A phenylalanine in a loop of the target, a MoaD/ThiS family protein from Sphingomonas chungangi, offered its aromatic ring to the framework of a nanobody. The rest of the site combined hydrophobic strand residues with a loop proline and several charged side chains. All structures here were modelled, and every gain, loss or tie was calculated rather than measured.

Target: MKSIPWNDMAVLLVEAPGGREIAAEGTLRQMVNRIAARPPSEWHRFAISLPDRRVAPFAYENDDVVVLVDAIRRGADQPR

Starting nanobody: EVQLVESGGGLVQAGGSLRLSCVASGITSPLYYMAWYRQPPGNERDWVATIFLPKIKYADSVKGRFTVSRDNAKNTLYLQMNSLEPEDTATYYCWDALQMIWGQGTLVTVSS

Numbering runs sequentially along each chain, without an antibody scheme. Changes were always made in the nanobody, and each mutant was compared with the parent sequence, the best design up to that point.

At the start, nanobody Tyr37, Arg45 and Trp102 surrounded that phenylalanine, target Phe58. CDR2 reached target Pro51 and Asp52, while CDR3 lay against target Leu13 and Arg20.

## Mutant 1: Tyr32 to Arg, Thr50 to Val

Tyr32 in CDR1 grazed target Ile22, while Thr50 in CDR2 rested on target Pro51 and hydrogen-bonded to its backbone. The mutant was predicted to bind much more weakly, and no reliable complex emerged. Valine has threonine's shape without its hydroxyl, a plausible cost, though the arginine may have contributed.

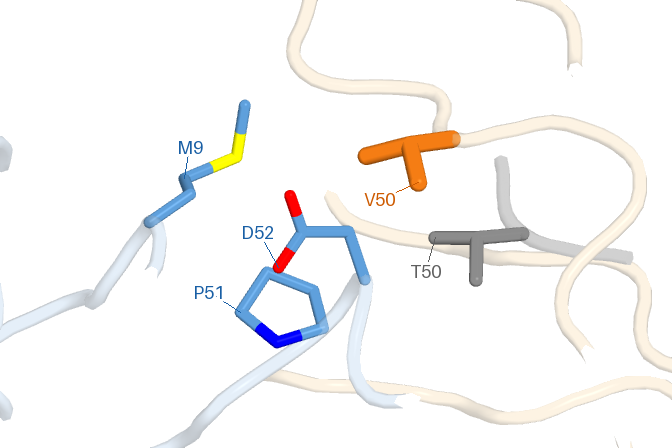
Thr50 to Val near target Met9, Pro51 and Asp52, with the old side chain gray, the new one orange and target residues blue. The close-ups each come from a single predicted structure, whose polar contacts are dashed; some don't hold up in repeat predictions, and the text doesn't count them.

## Mutant 2: Gln99 to Pro

Gln99 in CDR3 hydrogen-bonded to target Arg20, with both backbones involved. Predicted affinity fell steeply, and the nanobody's placement became uncertain. Proline lacks an amide hydrogen and restricts the backbone, so it may have distorted the loop.

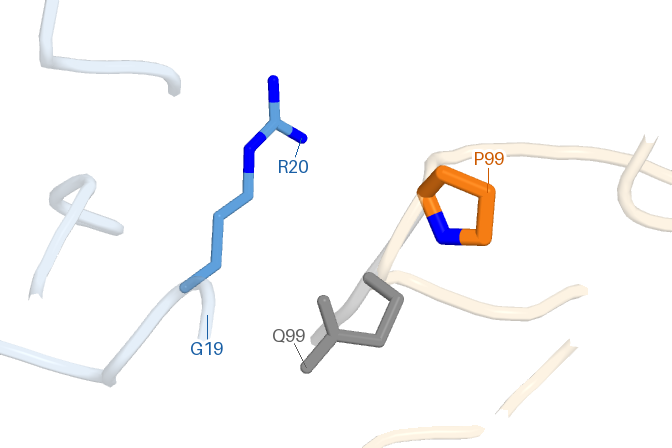
Gln99 to Pro beside target Gly19 and Arg20.

## Mutant 3: Phe52 to Trp

Phe52 in CDR2 covered target Met9, Val11, Ile22 and Glu25. With tryptophan, the nanobody was predicted to bind worse and had no dependable pose. The larger rigid ring perhaps fitted this partly hydrophobic, partly acidic patch poorly.

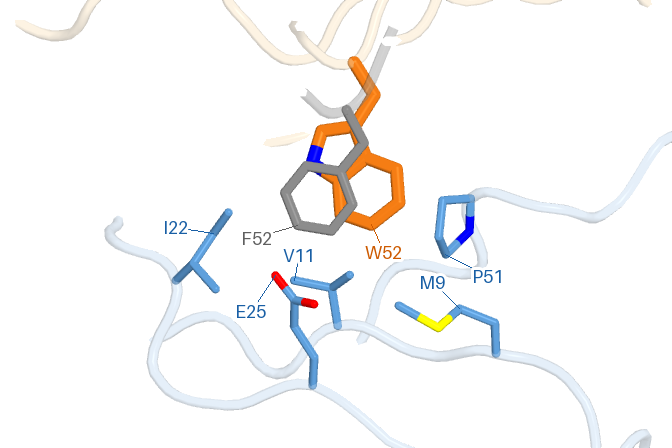
Phe52 to Trp among target Met9, Val11, Ile22 and Glu25.

## Mutant 4: Gln99 to Ser

Serine replaced the glutamine that hydrogen-bonded to target Arg20. Predicted affinity fell, and no convincing arrangement was found. Serine keeps an ordinary backbone, so the glutamine side chain itself probably mattered in this parent.

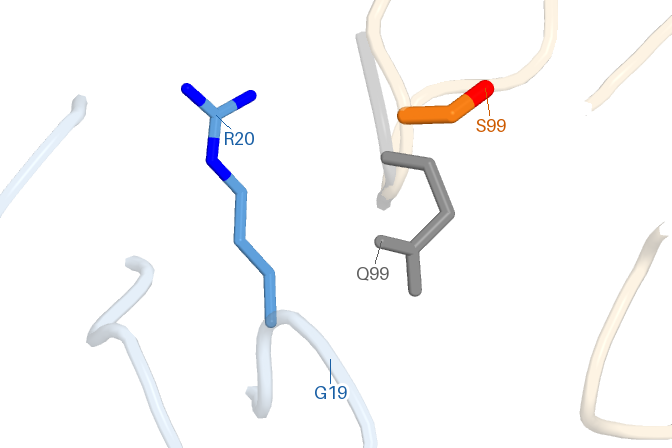
Gln99 to Ser next to target Gly19 and Arg20.

## Mutant 5: Phe52 to Arg, Leu98 to Val

Phe52 lay across target Met9, Val11, Ile22 and Glu25, and Leu98 in CDR3 leaned on target Arg20 and Glu21. This mutant was predicted to bind more tightly and became the parent sequence.

Arg52 traded the ring's packing for a salt bridge with target Glu25, and Val98 settled against target Leu13, Arg20 and Ile22. Nanobody Tyr33 lost its contact with target Ser49, which nanobody Met100 now touched. Charge pairing and a better-seated hydrophobic side chain could each explain the gain.

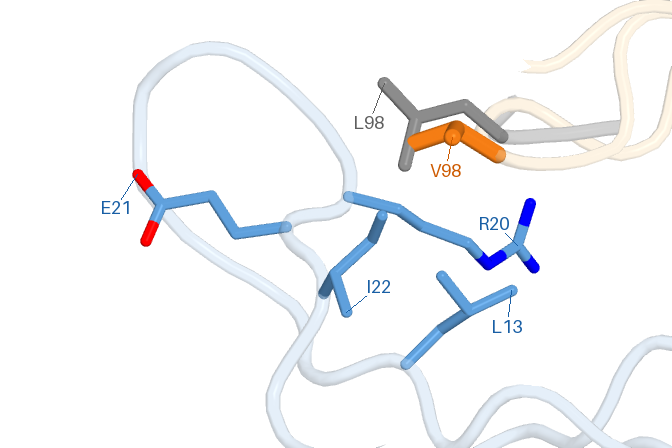
Leu98 to Val with target Leu13, Arg20, Glu21 and Ile22.

## Mutant 6: Thr50 to Trp, Val98 to Trp

Thr50 now hydrogen-bonded to target Asp52 as well as the Pro51 backbone, and Val98 sat against target Leu13, Arg20 and Ile22. Predicted binding was far worse, with no trustworthy pose. Either bulky ring could have crowded a space that suited a small residue.

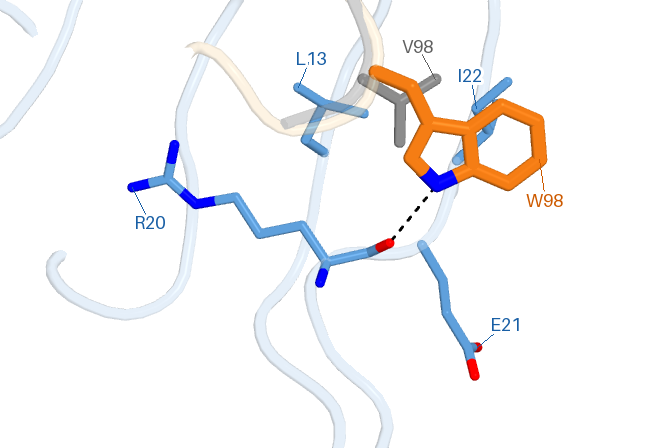
Val98 to Trp near target Leu13, Arg20 and Ile22.

## Mutant 7: Arg52 to Lys, Ala59 to Val

Arg52 paired with target Glu25, and Ala59 in CDR2 only brushed target Arg54. Predicted affinity was essentially unchanged, and the parent sequence was kept. Lys52 preserved the salt bridge and Val59 remained peripheral, suggesting that either long, positive side chain could serve at position 52.

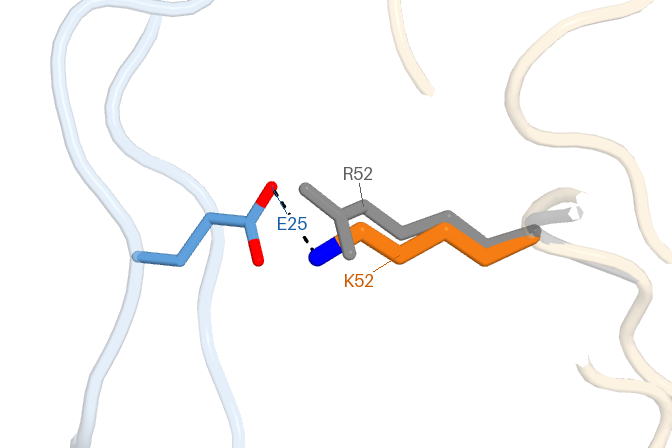
Arg52 to Lys opposite target Glu25.

## Mutant 8: Tyr32 to Ala, Ala97 to Val

Tyr32 rested on target Ile22, and the backbone of Ala97 in CDR3 hydrogen-bonded to target Ser49. Predicted affinity rose, and both changes were carried forward.

Val97 kept the backbone bond and added packing against target Pro51, while Ala32 made no lasting contact. Nanobody Trp95 and Met100 lost their contacts with target Ala59 and Ser49, respectively. Covering the nonpolar proline ring seems the likeliest benefit, but removing the tyrosine may also have helped.

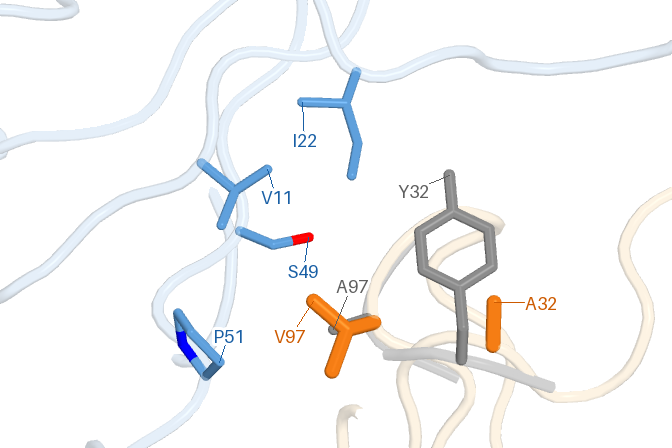
Ala97 to Val and Tyr32 to Ala, with target Val11, Ile22, Ser49 and Pro51.

## Mutant 9: Thr50 to Ile, Val97 to Ile

Thr50 hydrogen-bonded to target Pro51 and Asp52, while Val97 engaged target Ser49 and Pro51. The pair of isoleucines was predicted to bind far more weakly, leaving the pose unresolved. The lost hydroxyl or extra bulk around the proline could have been responsible.

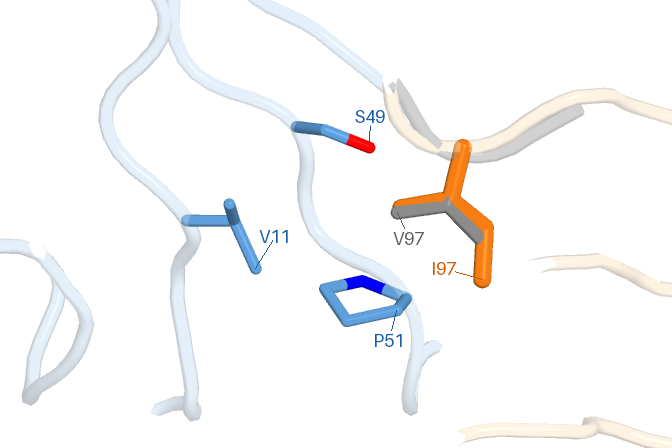
Val97 to Ile near target Val11, Ser49 and Pro51.

## Mutant 10: Val97 to Ser, Gln99 to Tyr

Val97 covered target Pro51, and Gln99 both packed against and hydrogen-bonded to target Arg20. Predicted affinity dropped sharply. Ser97 held the backbone bond to target Ser49 but left the proline, Tyr99 scarcely reached target Arg20, and nanobody Arg45 came off target Phe58. New contacts elsewhere, including a hydrogen bond from nanobody Tyr33 to target Glu25, apparently could not compensate.

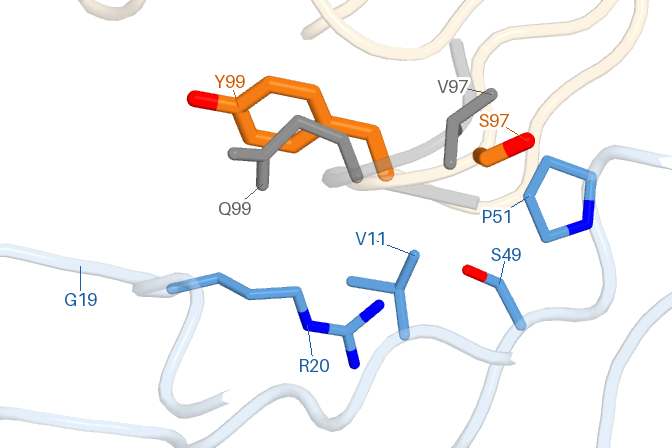
Val97 to Ser and Gln99 to Tyr, with target Arg20, Ser49 and Pro51.

## Mutant 11: Thr50 to Asn, Arg52 to Gln

Thr50 bonded to target Pro51 and Asp52, and Arg52 to target Glu25. This mutant was predicted to bind much worse. Asn50 reproduced threonine's hydrogen bonds, whereas neutral Gln52 lost the salt bridge and lay on target Met9 and Pro51. Nanobody Tyr33 shifted from target Pro51 to Glu25. The missing charge is a natural suspect, though asparagine's different shape cannot be excluded.

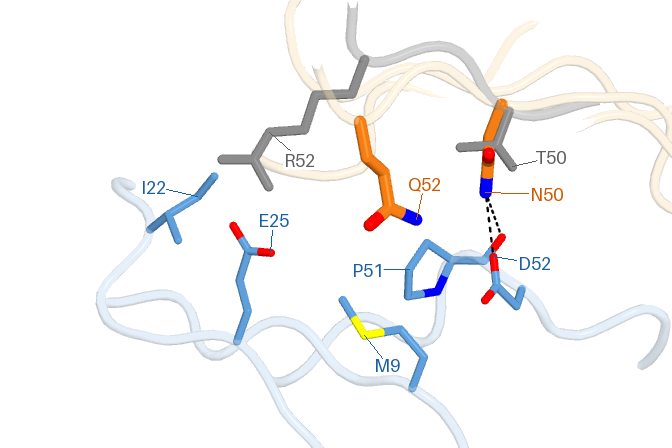
Arg52 to Gln and Thr50 to Asn, with target Met9, Glu25, Pro51 and Asp52.

## Mutant 12: Thr50 to His, Gln99 to Tyr

Rings replaced Thr50, which bonded to target Pro51 and Asp52, and Gln99, which held target Arg20. A large fall in predicted affinity followed, with no credible complex. Histidine can form hydrogen bonds but may have been too bulky, and the tyrosine could have added its own penalty.

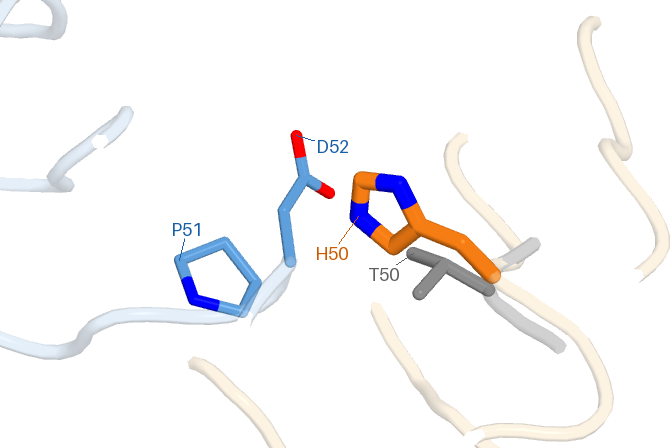
Thr50 to His beside target Pro51 and Asp52.

## Mutant 13: Tyr33 to His, Thr50 to Ile

Tyr33 in CDR1 spanned target Val11 and Pro51, near Thr50's hydrogen bonds to the target loop. The nanobody was predicted to bind much more weakly. His33 touched target Ile22 instead, and Ile50 met target Asp52 without a hydrogen bond. Nanobody Lys57 also lost its salt bridge to that aspartate. Leaving a carboxylate against a nonpolar side chain, stripped of these partners, was probably costly.

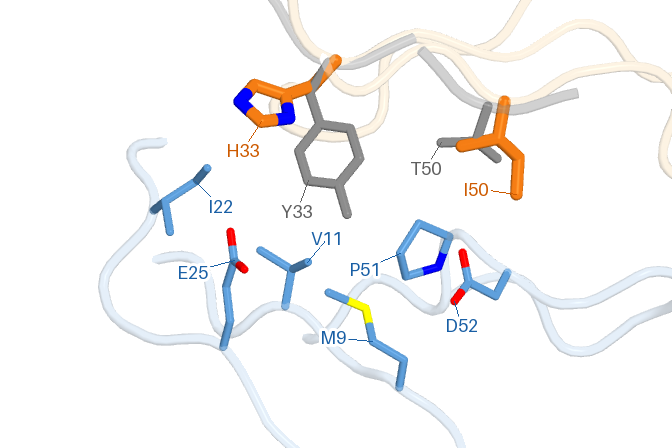
Tyr33 to His and Thr50 to Ile, with target Val11, Ile22, Pro51 and Asp52.

## Mutant 14: Gln99 to Arg

Gln99 lay against target Arg20 and hydrogen-bonded with it. Here predicted affinity fell. Arg99 retained the bond from its own backbone but lost the packing and the bond to the target's backbone, while nanobody Trp95 regained target Ala59. Glutamine's fit seemed hard to copy, and neighbouring positive charges may also have repelled.

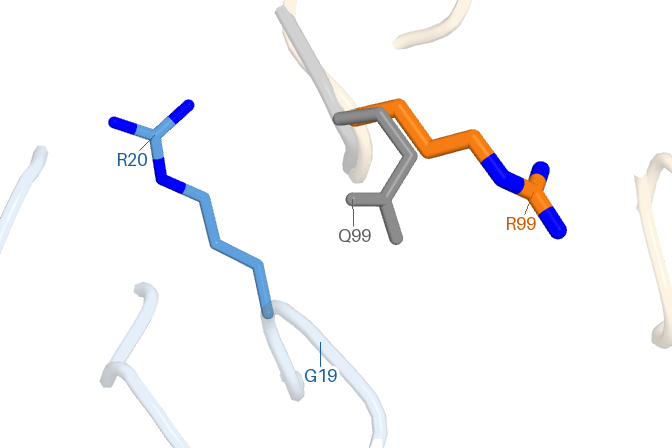
Gln99 to Arg alongside target Gly19 and Arg20.

## Mutant 15: Val97 to Pro, Val98 to Pro

Val97 engaged target Ser49 and Pro51, and Val98 nestled against target Leu13, Arg20 and Ile22. The mutant was predicted to bind far worse and could not be placed reliably. Consecutive prolines probably reshaped CDR3 and may have broken its backbone bond to target Ser49.

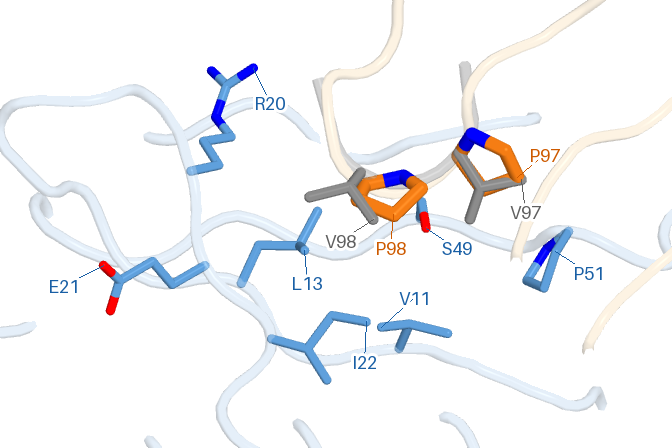
Val97 to Pro and Val98 to Pro, near target Leu13, Ile22, Ser49 and Pro51.

## Mutant 16: Tyr33 to Pro, Val97 to Tyr

Both original residues touched target Pro51, with Tyr33 also covering target Val11. Predicted affinity fell a long way. The nanobody shifted: Pro33 touched only target Pro51, Tyr97 spread over target Ser49, Leu50 and Pro51, and Arg52 gained a salt bridge to target Asp52. However, nanobody Tyr37, Arg45 and Thr50 lost contacts with target Arg53, Phe58 and Asp52, respectively. The new packing seems to have come at the expense of established anchors.

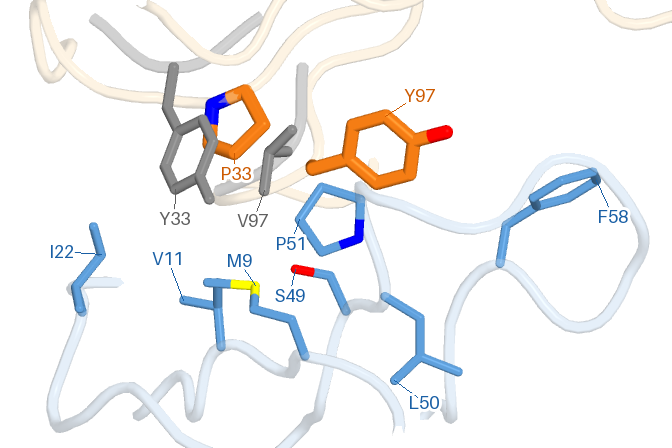
Val97 to Tyr and Tyr33 to Pro, with target Val11, Ser49, Pro51 and Phe58.

## Mutant 17: Thr28 to Tyr, Tyr33 to His

In CDR1, Thr28 hydrogen-bonded to the backbone of target Gly18, and Tyr33 lay on target Val11 and Pro51. Much weaker binding was predicted. Tyr28 found no stable partner, and His33 merely skimmed target Ile22 and Glu25. The smaller, more polar ring again failed to cover the hydrophobic patch, which probably contributed.

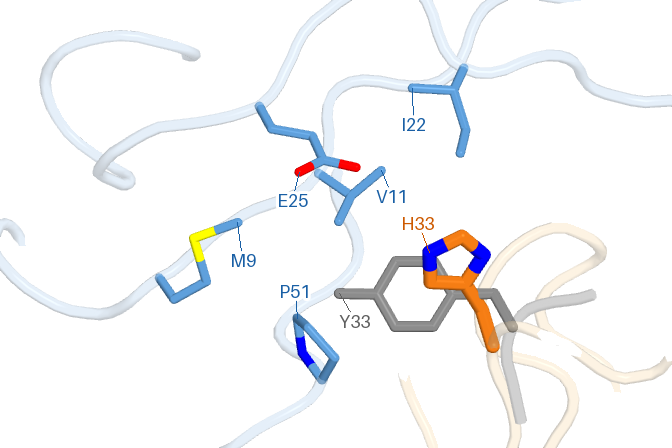
Tyr33 to His near target Val11, Ile22, Glu25 and Pro51.

## Mutant 18: Met100 to Asn

Met100 in CDR3 touched target Leu13, Arg20, Ala47, Ala59 and Glu61. The mutant was predicted to bind more tightly and replaced the parent sequence.

Asn100 gave up that packing for a hydrogen bond to target Glu61, and nanobody Gln99 lost its hydrogen bonds to target Arg20. An amide may suit the carboxylate better than methionine did, although the contacts alone do not fully explain the gain.

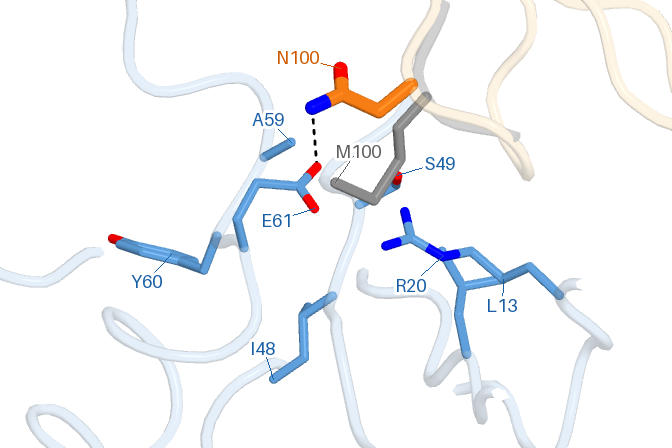
Met100 to Asn with target Leu13, Arg20, Ala59 and Glu61.

## What the target wants

The best design was mutant 18, carrying Tyr32 to Ala, Phe52 to Arg, Ala97 to Val, Leu98 to Val and Met100 to Asn. It was predicted to bind far more tightly than the starting nanobody, with a confidently modelled interface.

Final nanobody: EVQLVESGGGLVQAGGSLRLSCVASGITSPLAYMAWYRQPPGNERDWVATIRLPKIKYADSVKGRFTVSRDNAKNTLYLQMNSLEPEDTATYYCWDVVQNIWGQGTLVTVSS

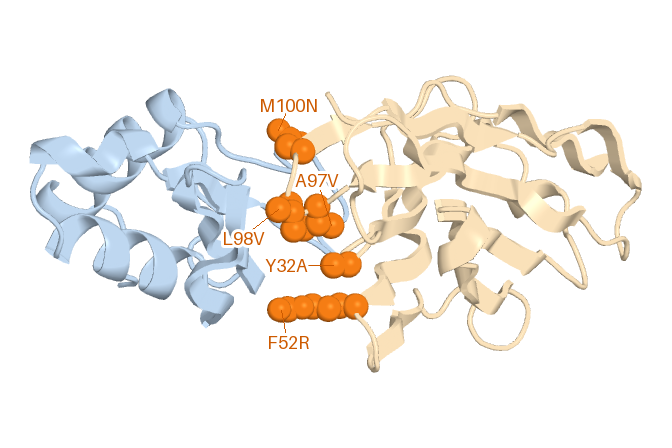
The final complex, with the target pale blue, the nanobody pale orange and side chains that differ from the start as orange spheres.

The predictions favor a hydrophobic centre: nanobody Tyr33 over target Val11 and Pro51, Val97 on that proline with its backbone bonded to target Ser49, and Val98 against target Leu13, Arg20 and Ile22. Nanobody Tyr37, Arg45, Trp95 and Trp102 enclosed target Phe58, and Trp47 lay on target Asp52 and Arg54, though none of these was varied.

Around this centre, the models favor polar partners for the target's acids: nanobody Arg52 or Lys52 for Glu25, Thr50 and Lys57 for Asp52, and Asn100 for Glu61.

They disfavor tryptophan at nanobody position 52, and prolines or large rings at 97 to 99. Every replacement of Tyr33 or Thr50 accompanied a large predicted loss, although always alongside a second change. Gln99 also outperformed every substitute tried, yet its hydrogen bonds were absent from the final model, so that preference may depend on its neighbours.